Mutations in a nanobody designed against a Peptostreptococcus helix-turn-helix protein

The target is a helix-turn-helix domain-containing protein from Peptostreptococcus.

Target sequence: MLLNMKIARVKKNYTQIRLAEVTGISVPTIQRLEAGTADYTKTQYATLLNIASALDLTVDQLVQKEGD

Starting nanobody, numbered sequentially along the chain: QVQLQESGGGLVQPGGSLRLSCAASGDIDSSYNVGWYRQAPGHQRELVAVKFSDGSTYYTESVKGRFTISRDNARKMVYLQMNSLKPEDTAVYYCNAVQLRRSGYRVGLYDYWGQGTQVTVSS

Predicted starting complex, target first:
């Protein structure tokens, strides 16, 4: 799970669907990235950058996992 | 700048239909993601439907199979066809257009909302 992604999303009062609308990224992609069932290292950098930007994170912060 | 104006709301009996329209003006184009939200008194605004710039759609579970979002980019119109209406669909419905733009290292969020149109189902 990308814990920093979830925390930042919840702090903005964004649902996963609202984040998808804001970024233009599909709802399933948002869900799989946040849950950790999609490999973020195989995700396009532009996709990660758009999500991180919408959440006021760097890409490095976005992809930090639980326990960091 | 983008301005959004909803129309087509009204009073309808359960099982009836309405078509909401959202007229957009200003610097809107096909790169915006568009959607419909609704808010009943005492409740938070909730998503109803989104049409993404790539043409894909998403619907909240309670409206799937009953509502259809569509878009006419040439006329700058967004529509919501609402069929099989229920009392729980009673709300003010808002049109939304949103885009995240990147220019170099600058990022801007362009997020516009209409003033809303009332839909009342029975009573």
């Amino acid at each position: 799970m990308l814990l920093n992604m979830k925390i930042a999303r919840v702090k903005k009062n964004y649902t996963q669907i609202r984040l998808a609308e804001v970024t233009g990224i599909s709802v399933p992609t948002i869900q799989r990235l946040e849950a950790g069932t999609a490999d973020y290292t195989k995700t396009q950098y532009a996709t990660l950058l758009n999500i991180a930007s919408a959440l006021d994170l760097t890409v490095d912060q976005l992809v930090q996992k639980e326990g960091d | 700048q983008v301005q959004l104006q909803e129309s087509g709301g009204g009073l309808v009996q359960p099982g009836g239909s309405l078509r909401l329209s959202c007229a957009a003006s200003g610097d809107i184009d096909s790169s915006y993601n568009v959607g419909w939200y609704r808010q009943a008194p005492g409740h938070q605004r909730e998503l109803v439907a989104v049409k993404f710039s790539d043409g894909s759609t998403y619907y909240t579970e309670s409206v799937k199979g009953r509502f259809t979002i569509s878009r006419d980019n040439a006329r700058k119109m967004v529509y919501l066809q609402m069929n099989s209406l229920k009392p729980e669909d009673t709300a003010v419905y808002y049109c939304n257009a949103v885009q995240l733009r990147r220019s170099g290292y600058r990022v801007g969020l362009y997020d516009y909302w209409g003033q809303g149109t009332q839909v009342t189902v029975s009573s």

All structures and effects on binding are computed predictions, and none has been tested experimentally.

The first step, L100Y in the binder's CDR3, is predicted to be damaging. L100 rests against target N50, whereas the variant cannot be placed reliably on the target. A rigid aromatic ring may be too bulky here, and the starting design remains the baseline.

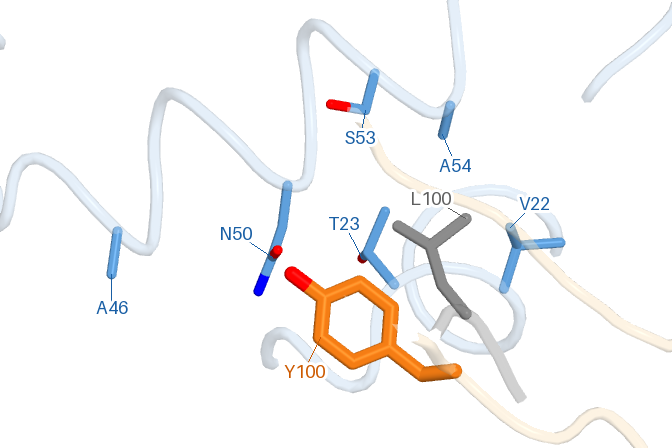
L100Y overlaid on the earlier pose near target V22, N50 and S53, with the old side chain gray, the new one orange and target residues blue. The close-ups each come from a single predicted structure, whose polar contacts are dashed; the text counts only contacts that most of the models share.

With N96A, also in CDR3, predicted binding is weaker. The N96 amide hydrogen-bonds to target R18, which an alanine side chain cannot do. That loss plausibly explains why the modeled complex becomes uncertain.

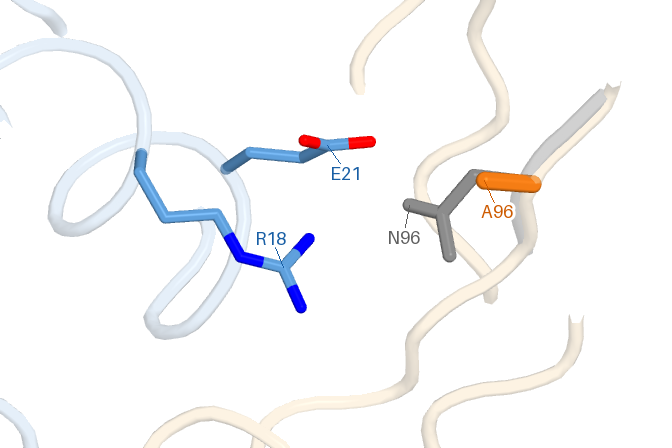
N96A overlaid on the earlier pose, with target R18 and E21.

G35F in CDR1 is predicted to be damaging. G35 only grazes target E21, and the variant has no dependable binding mode. A phenyl ring probably needs more room than the glycine leaves.

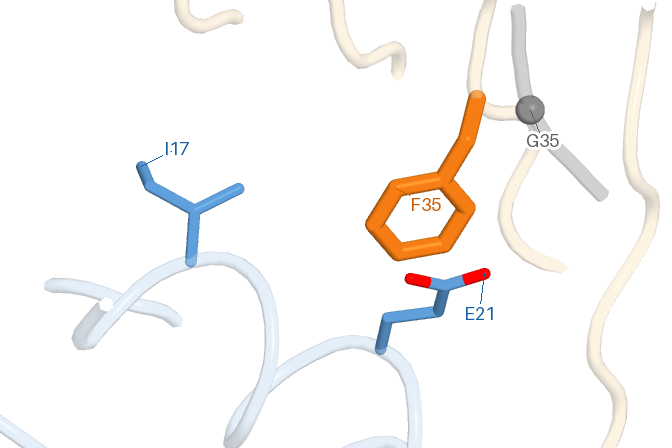
G35F beside target I17 and E21.

Predicted binding also weakens with N33F in CDR1. N33 hydrogen-bonds to the backbone of target E21, and the phenylalanine variant has no well-defined pose. Its ring offers no replacement for the polar amide.

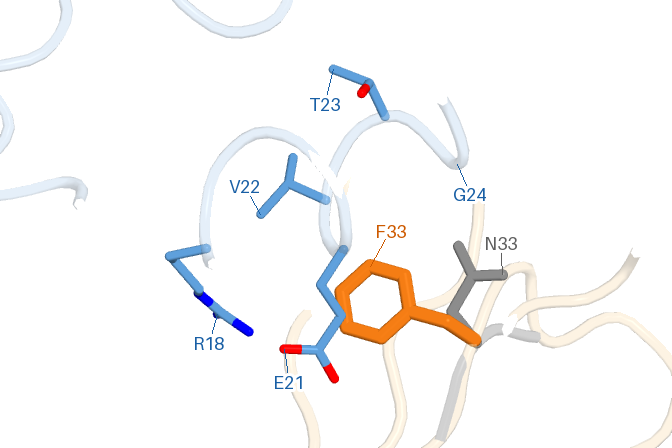
N33F overlaid on the earlier pose, near target E21, V22 and G24.

The next step combines F52G in CDR2 with R102S in CDR3 and is predicted to be damaging. F52 covers target A20 and E21, while R102 hydrogen-bonds to target N50. Glycine removes the ring and serine shortens the polar reach, but the variant's placement is uncertain and neither mutation can be singled out.

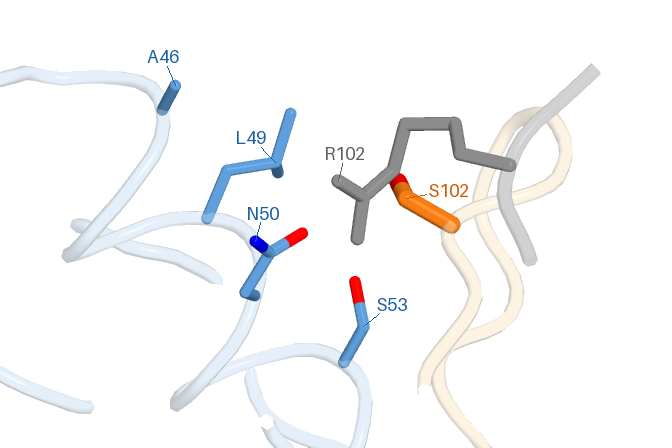
R102S overlaid on the earlier pose, with target L49, N50 and S53.

N33I gives weaker predicted binding, again without a reliable pose. Isoleucine is closer to asparagine in size than phenylalanine is, yet it also lacks a group that can bond to the backbone of target E21. Both results suggest that polarity matters at this position.

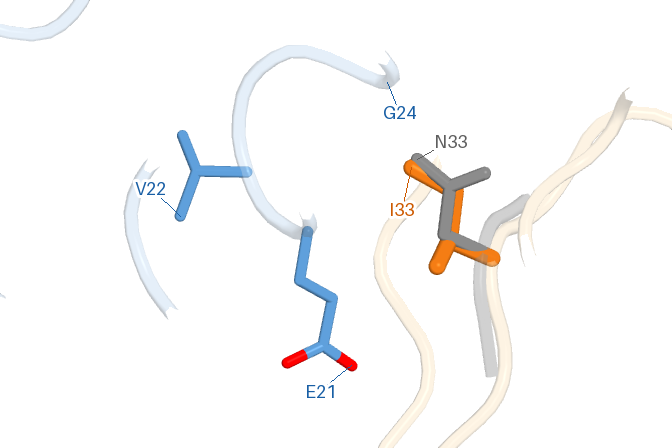
N33I overlaid on the earlier pose, with target E21, V22 and G24.

Q99V in CDR3 is predicted to be damaging. Q99 makes only marginal contact with target V22, so the contacts do not explain why the variant's pose is uncertain. All mutations up to this point are discarded.

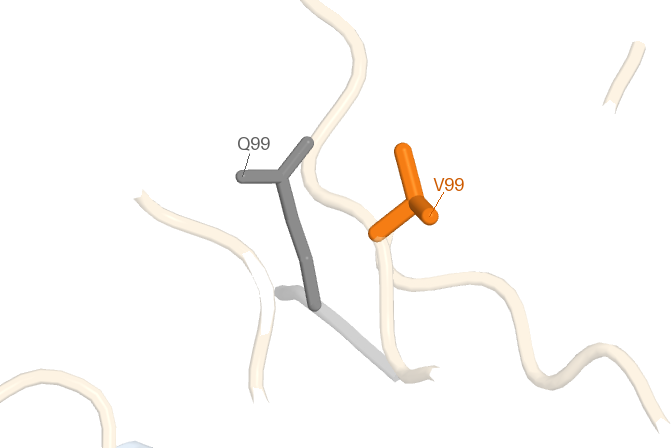
Q99V overlaid on the earlier pose, with no target residue close enough to be drawn.

G35A is predicted to be advantageous and enters the baseline. Like glycine, alanine only brushes target E21, so no new contact accounts for the gain. A methyl group may fill a small gap or steady the backbone where phenylalanine is too large.

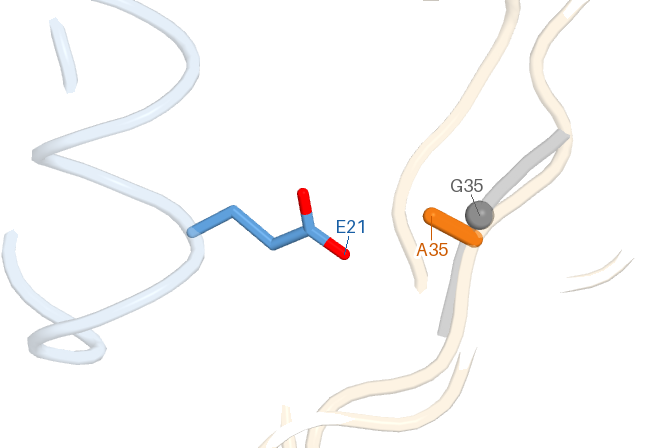
G35A beside target E21.

The CDR2 pair F52A and Y58E makes predicted binding much weaker. In the baseline, F52 lies against target A20, E21 and G24, and Y58 against target I17 and V27. The variant, which cannot be positioned with confidence, loses both rings and puts a charge by a hydrophobic patch. Either mutation could be responsible.

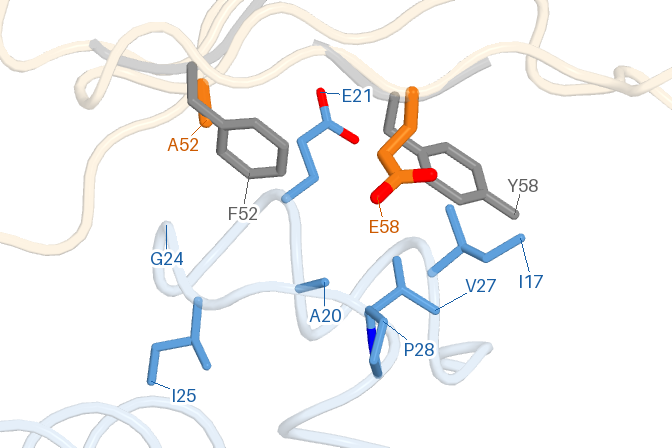
F52A and Y58E, with target I17, A20, E21, G24 and V27.

Y58L alone is predicted to be strongly damaging. Leucine is hydrophobic, but the variant has no trustworthy pose in which to replace the tyrosine's contacts with target I17 and V27. The ring's reach or flat shape, or its hydroxyl, appears to matter.

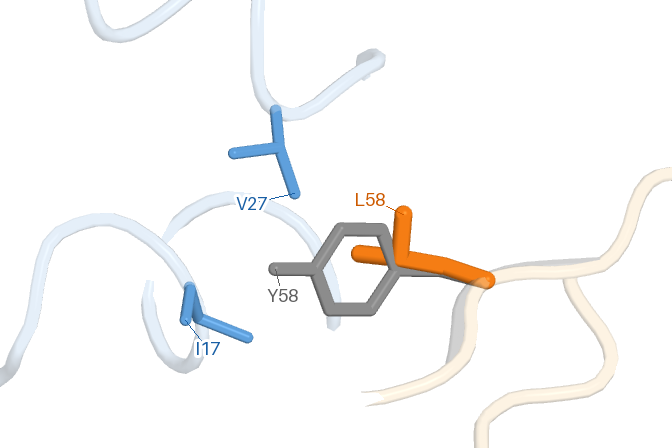
Y58L overlaid on the earlier pose, with target I17 and V27.

N96Q sharply weakens predicted binding and leaves the pose unresolved. Glutamine keeps the amide that hydrogen-bonds to target R18 but extends it by a methylene. Together with N96A, this suggests that the site needs a polar group at the right distance.

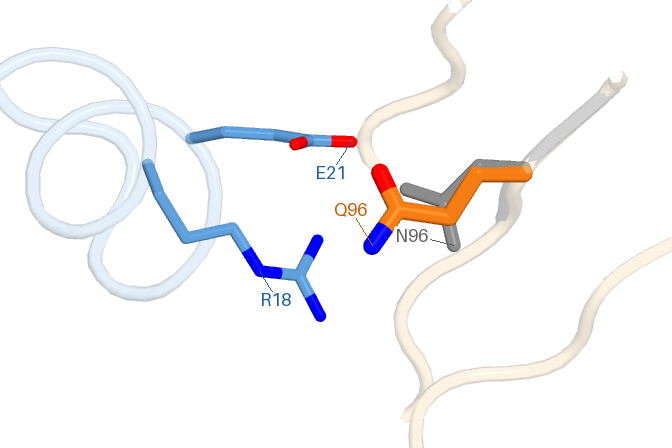
N96Q overlaid on the earlier pose, with target R18 and E21.

L100N is also predicted to be highly damaging. L100 now contacts target N50 and A54, while the asparagine variant has no credible placement. With both a small amide and a large ring disfavored, the site seems to prefer an aliphatic side chain. The baseline still carries only G35A.

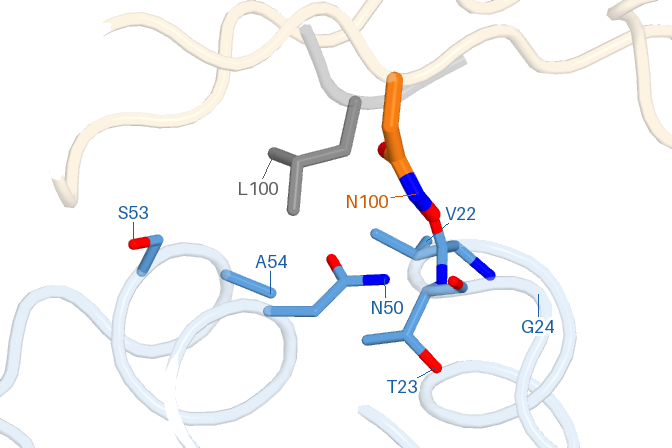
L100N near target V22, N50, S53 and A54.

With F52M, predicted binding is stronger, and the mutation is retained. Methionine meets the same target residues as phenylalanine, A20, E21 and G24, and its flexibility may suit this junction of helix and loop. Elsewhere, binder Y58 gains a hydrogen bond to the backbone of target V27 but leaves I17. Binder Y37 loses its packing against target E21, and binder L100 loses target A54. These mixed shifts do not identify a single cause.

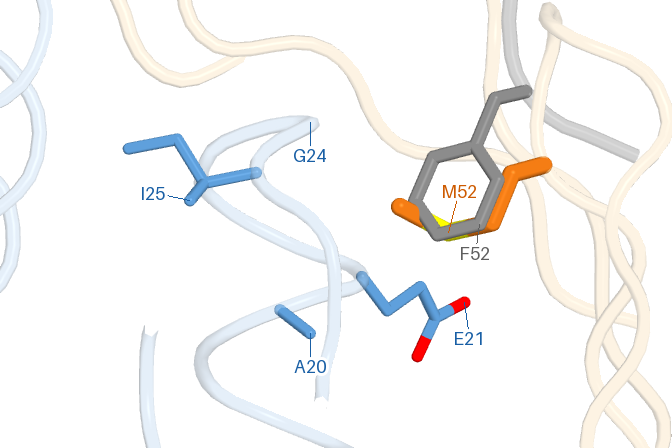
F52M with target A20, E21, G24 and I25.

The CDR3 mutations L100M and V107Y are together predicted to be advantageous, and both join the baseline. Where L100 contacts only target N50, M100 nestles among V22, N50, S53 and A54 and forms a main-chain hydrogen bond with the backbone of V22. Where V107 rests on target S53, Y107 lies against L49 and N50 and makes a backbone hydrogen bond to S53. Binder R102 gives up its contact with target L49 and its hydrogen bond to N50. Broader coverage of this helix probably outweighs those losses, although the gain cannot be divided between the mutations.

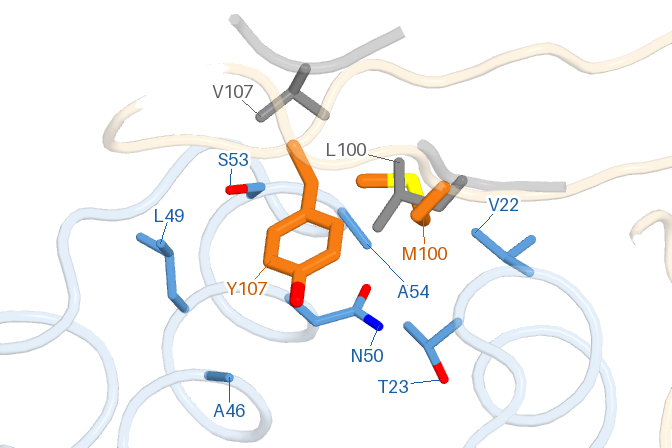
L100M and V107Y with target V22, L49, N50, S53 and A54.

D111G in CDR3 is predicted to be severely damaging. D111 forms a salt bridge with target R18, and the glycine variant has no reliable binding mode. Loss of the arginine's charged partner is the likely cause, perhaps compounded by a looser backbone.

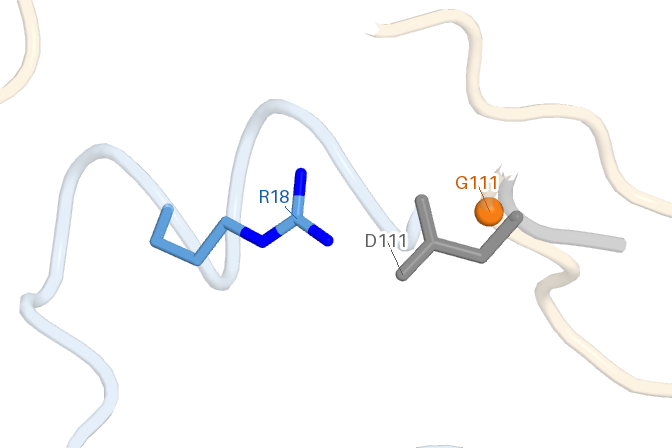
D111G overlaid on the earlier pose, with target R18.

R102F is predicted to be tolerated, with essentially no change, and is not adopted. By this step R102 only skims target A46 and L49, and F102 similarly skims L49. Binder Y107 loses its backbone hydrogen bond to target S53 without evident cost. Position 102 appears peripheral in this baseline.

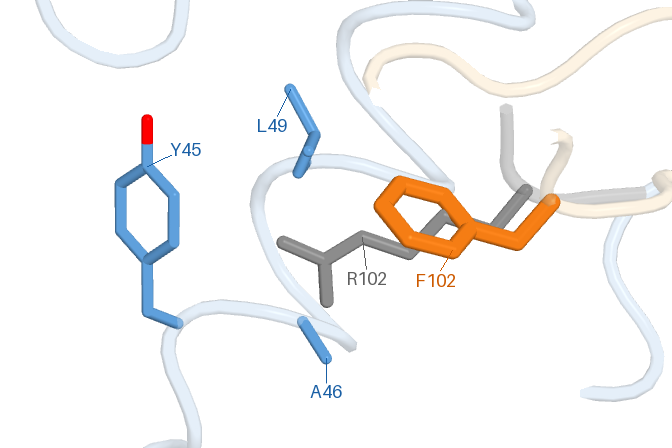
R102F near target Y45, A46 and L49.

Combining Y58S with the reversion Y107V makes predicted binding far weaker. Y58 sits against target V27, which serine scarcely reaches. V107 contacts target S53 but lacks the tyrosine's packing against L49 and N50 and its backbone hydrogen bond. Binder M100 also loses its hydrogen bond to target V22 and its packing against V22 and S53, while binder L109 picks up V22. The damage may arise at either mutated site or from this rearrangement of CDR3.

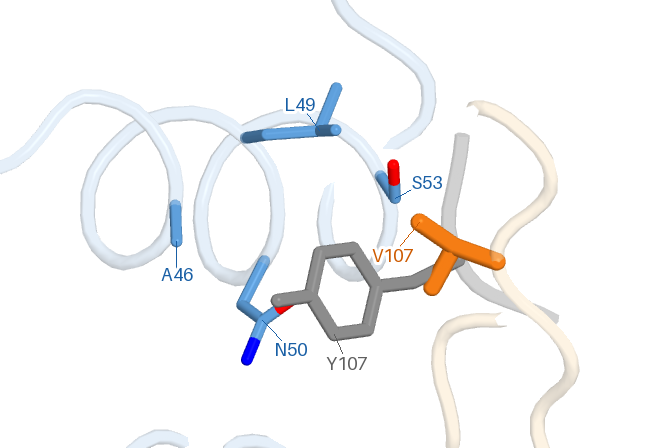
Y107V with target A46, L49, N50 and S53.

The best design carries G35A, F52M, L100M and V107Y. Its predicted binding is much stronger than that of the starting nanobody, and its interface is modeled with confidence.

Final sequence: QVQLQESGGGLVQPGGSLRLSCAASGDIDSSYNVAWYRQAPGHQRELVAVKMSDGSTYYTESVKGRFTISRDNARKMVYLQMNSLKPEDTAVYYCNAVQMRRSGYRYGLYDYWGQGTQVTVSS

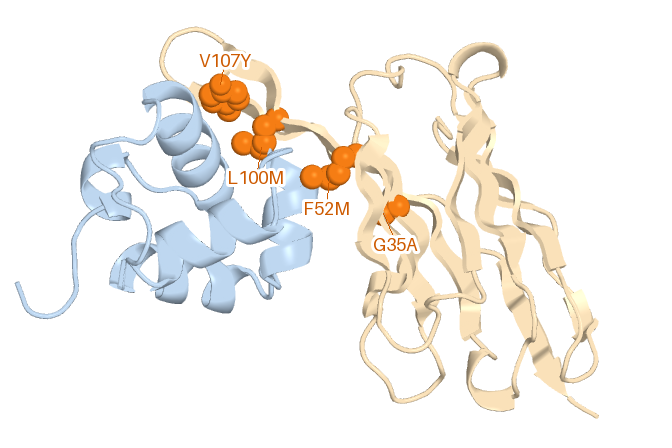
The final complex, with the target pale blue, the binder pale orange and the side chains that differ from the start shown as orange spheres.

The predictions favor a binder that gives target R18 and E21 well-placed polar partners. R18 pairs with the acidic binder residue D111 and the short amide of N96, while the E21 backbone accepts a hydrogen bond from binder N33. Binder Y37 also hydrogen-bonds to E21, and binder L47, V50 and V98 supply nonpolar contacts to target I17, E21 and V22, although these four positions are untested.

Around this polar center, the models prefer alanine at binder position 35, methionine at 52 over target A20, E21 and G24, and tyrosine at 58 against target V27. M100 and Y107 are favored as a pair, covering target V22 and the helix from L49 to A54, while position 102 then has some latitude. The predictions argue against hydrophobic residues at 33, a large ring at 35, a shorter or longer side chain at 96, leucine at 58, valine at 99, tyrosine or asparagine at 100, and removal of the acidic side chain at 111. Small residues at 52 and 58 are also disfavored, though that evidence comes only from paired mutations.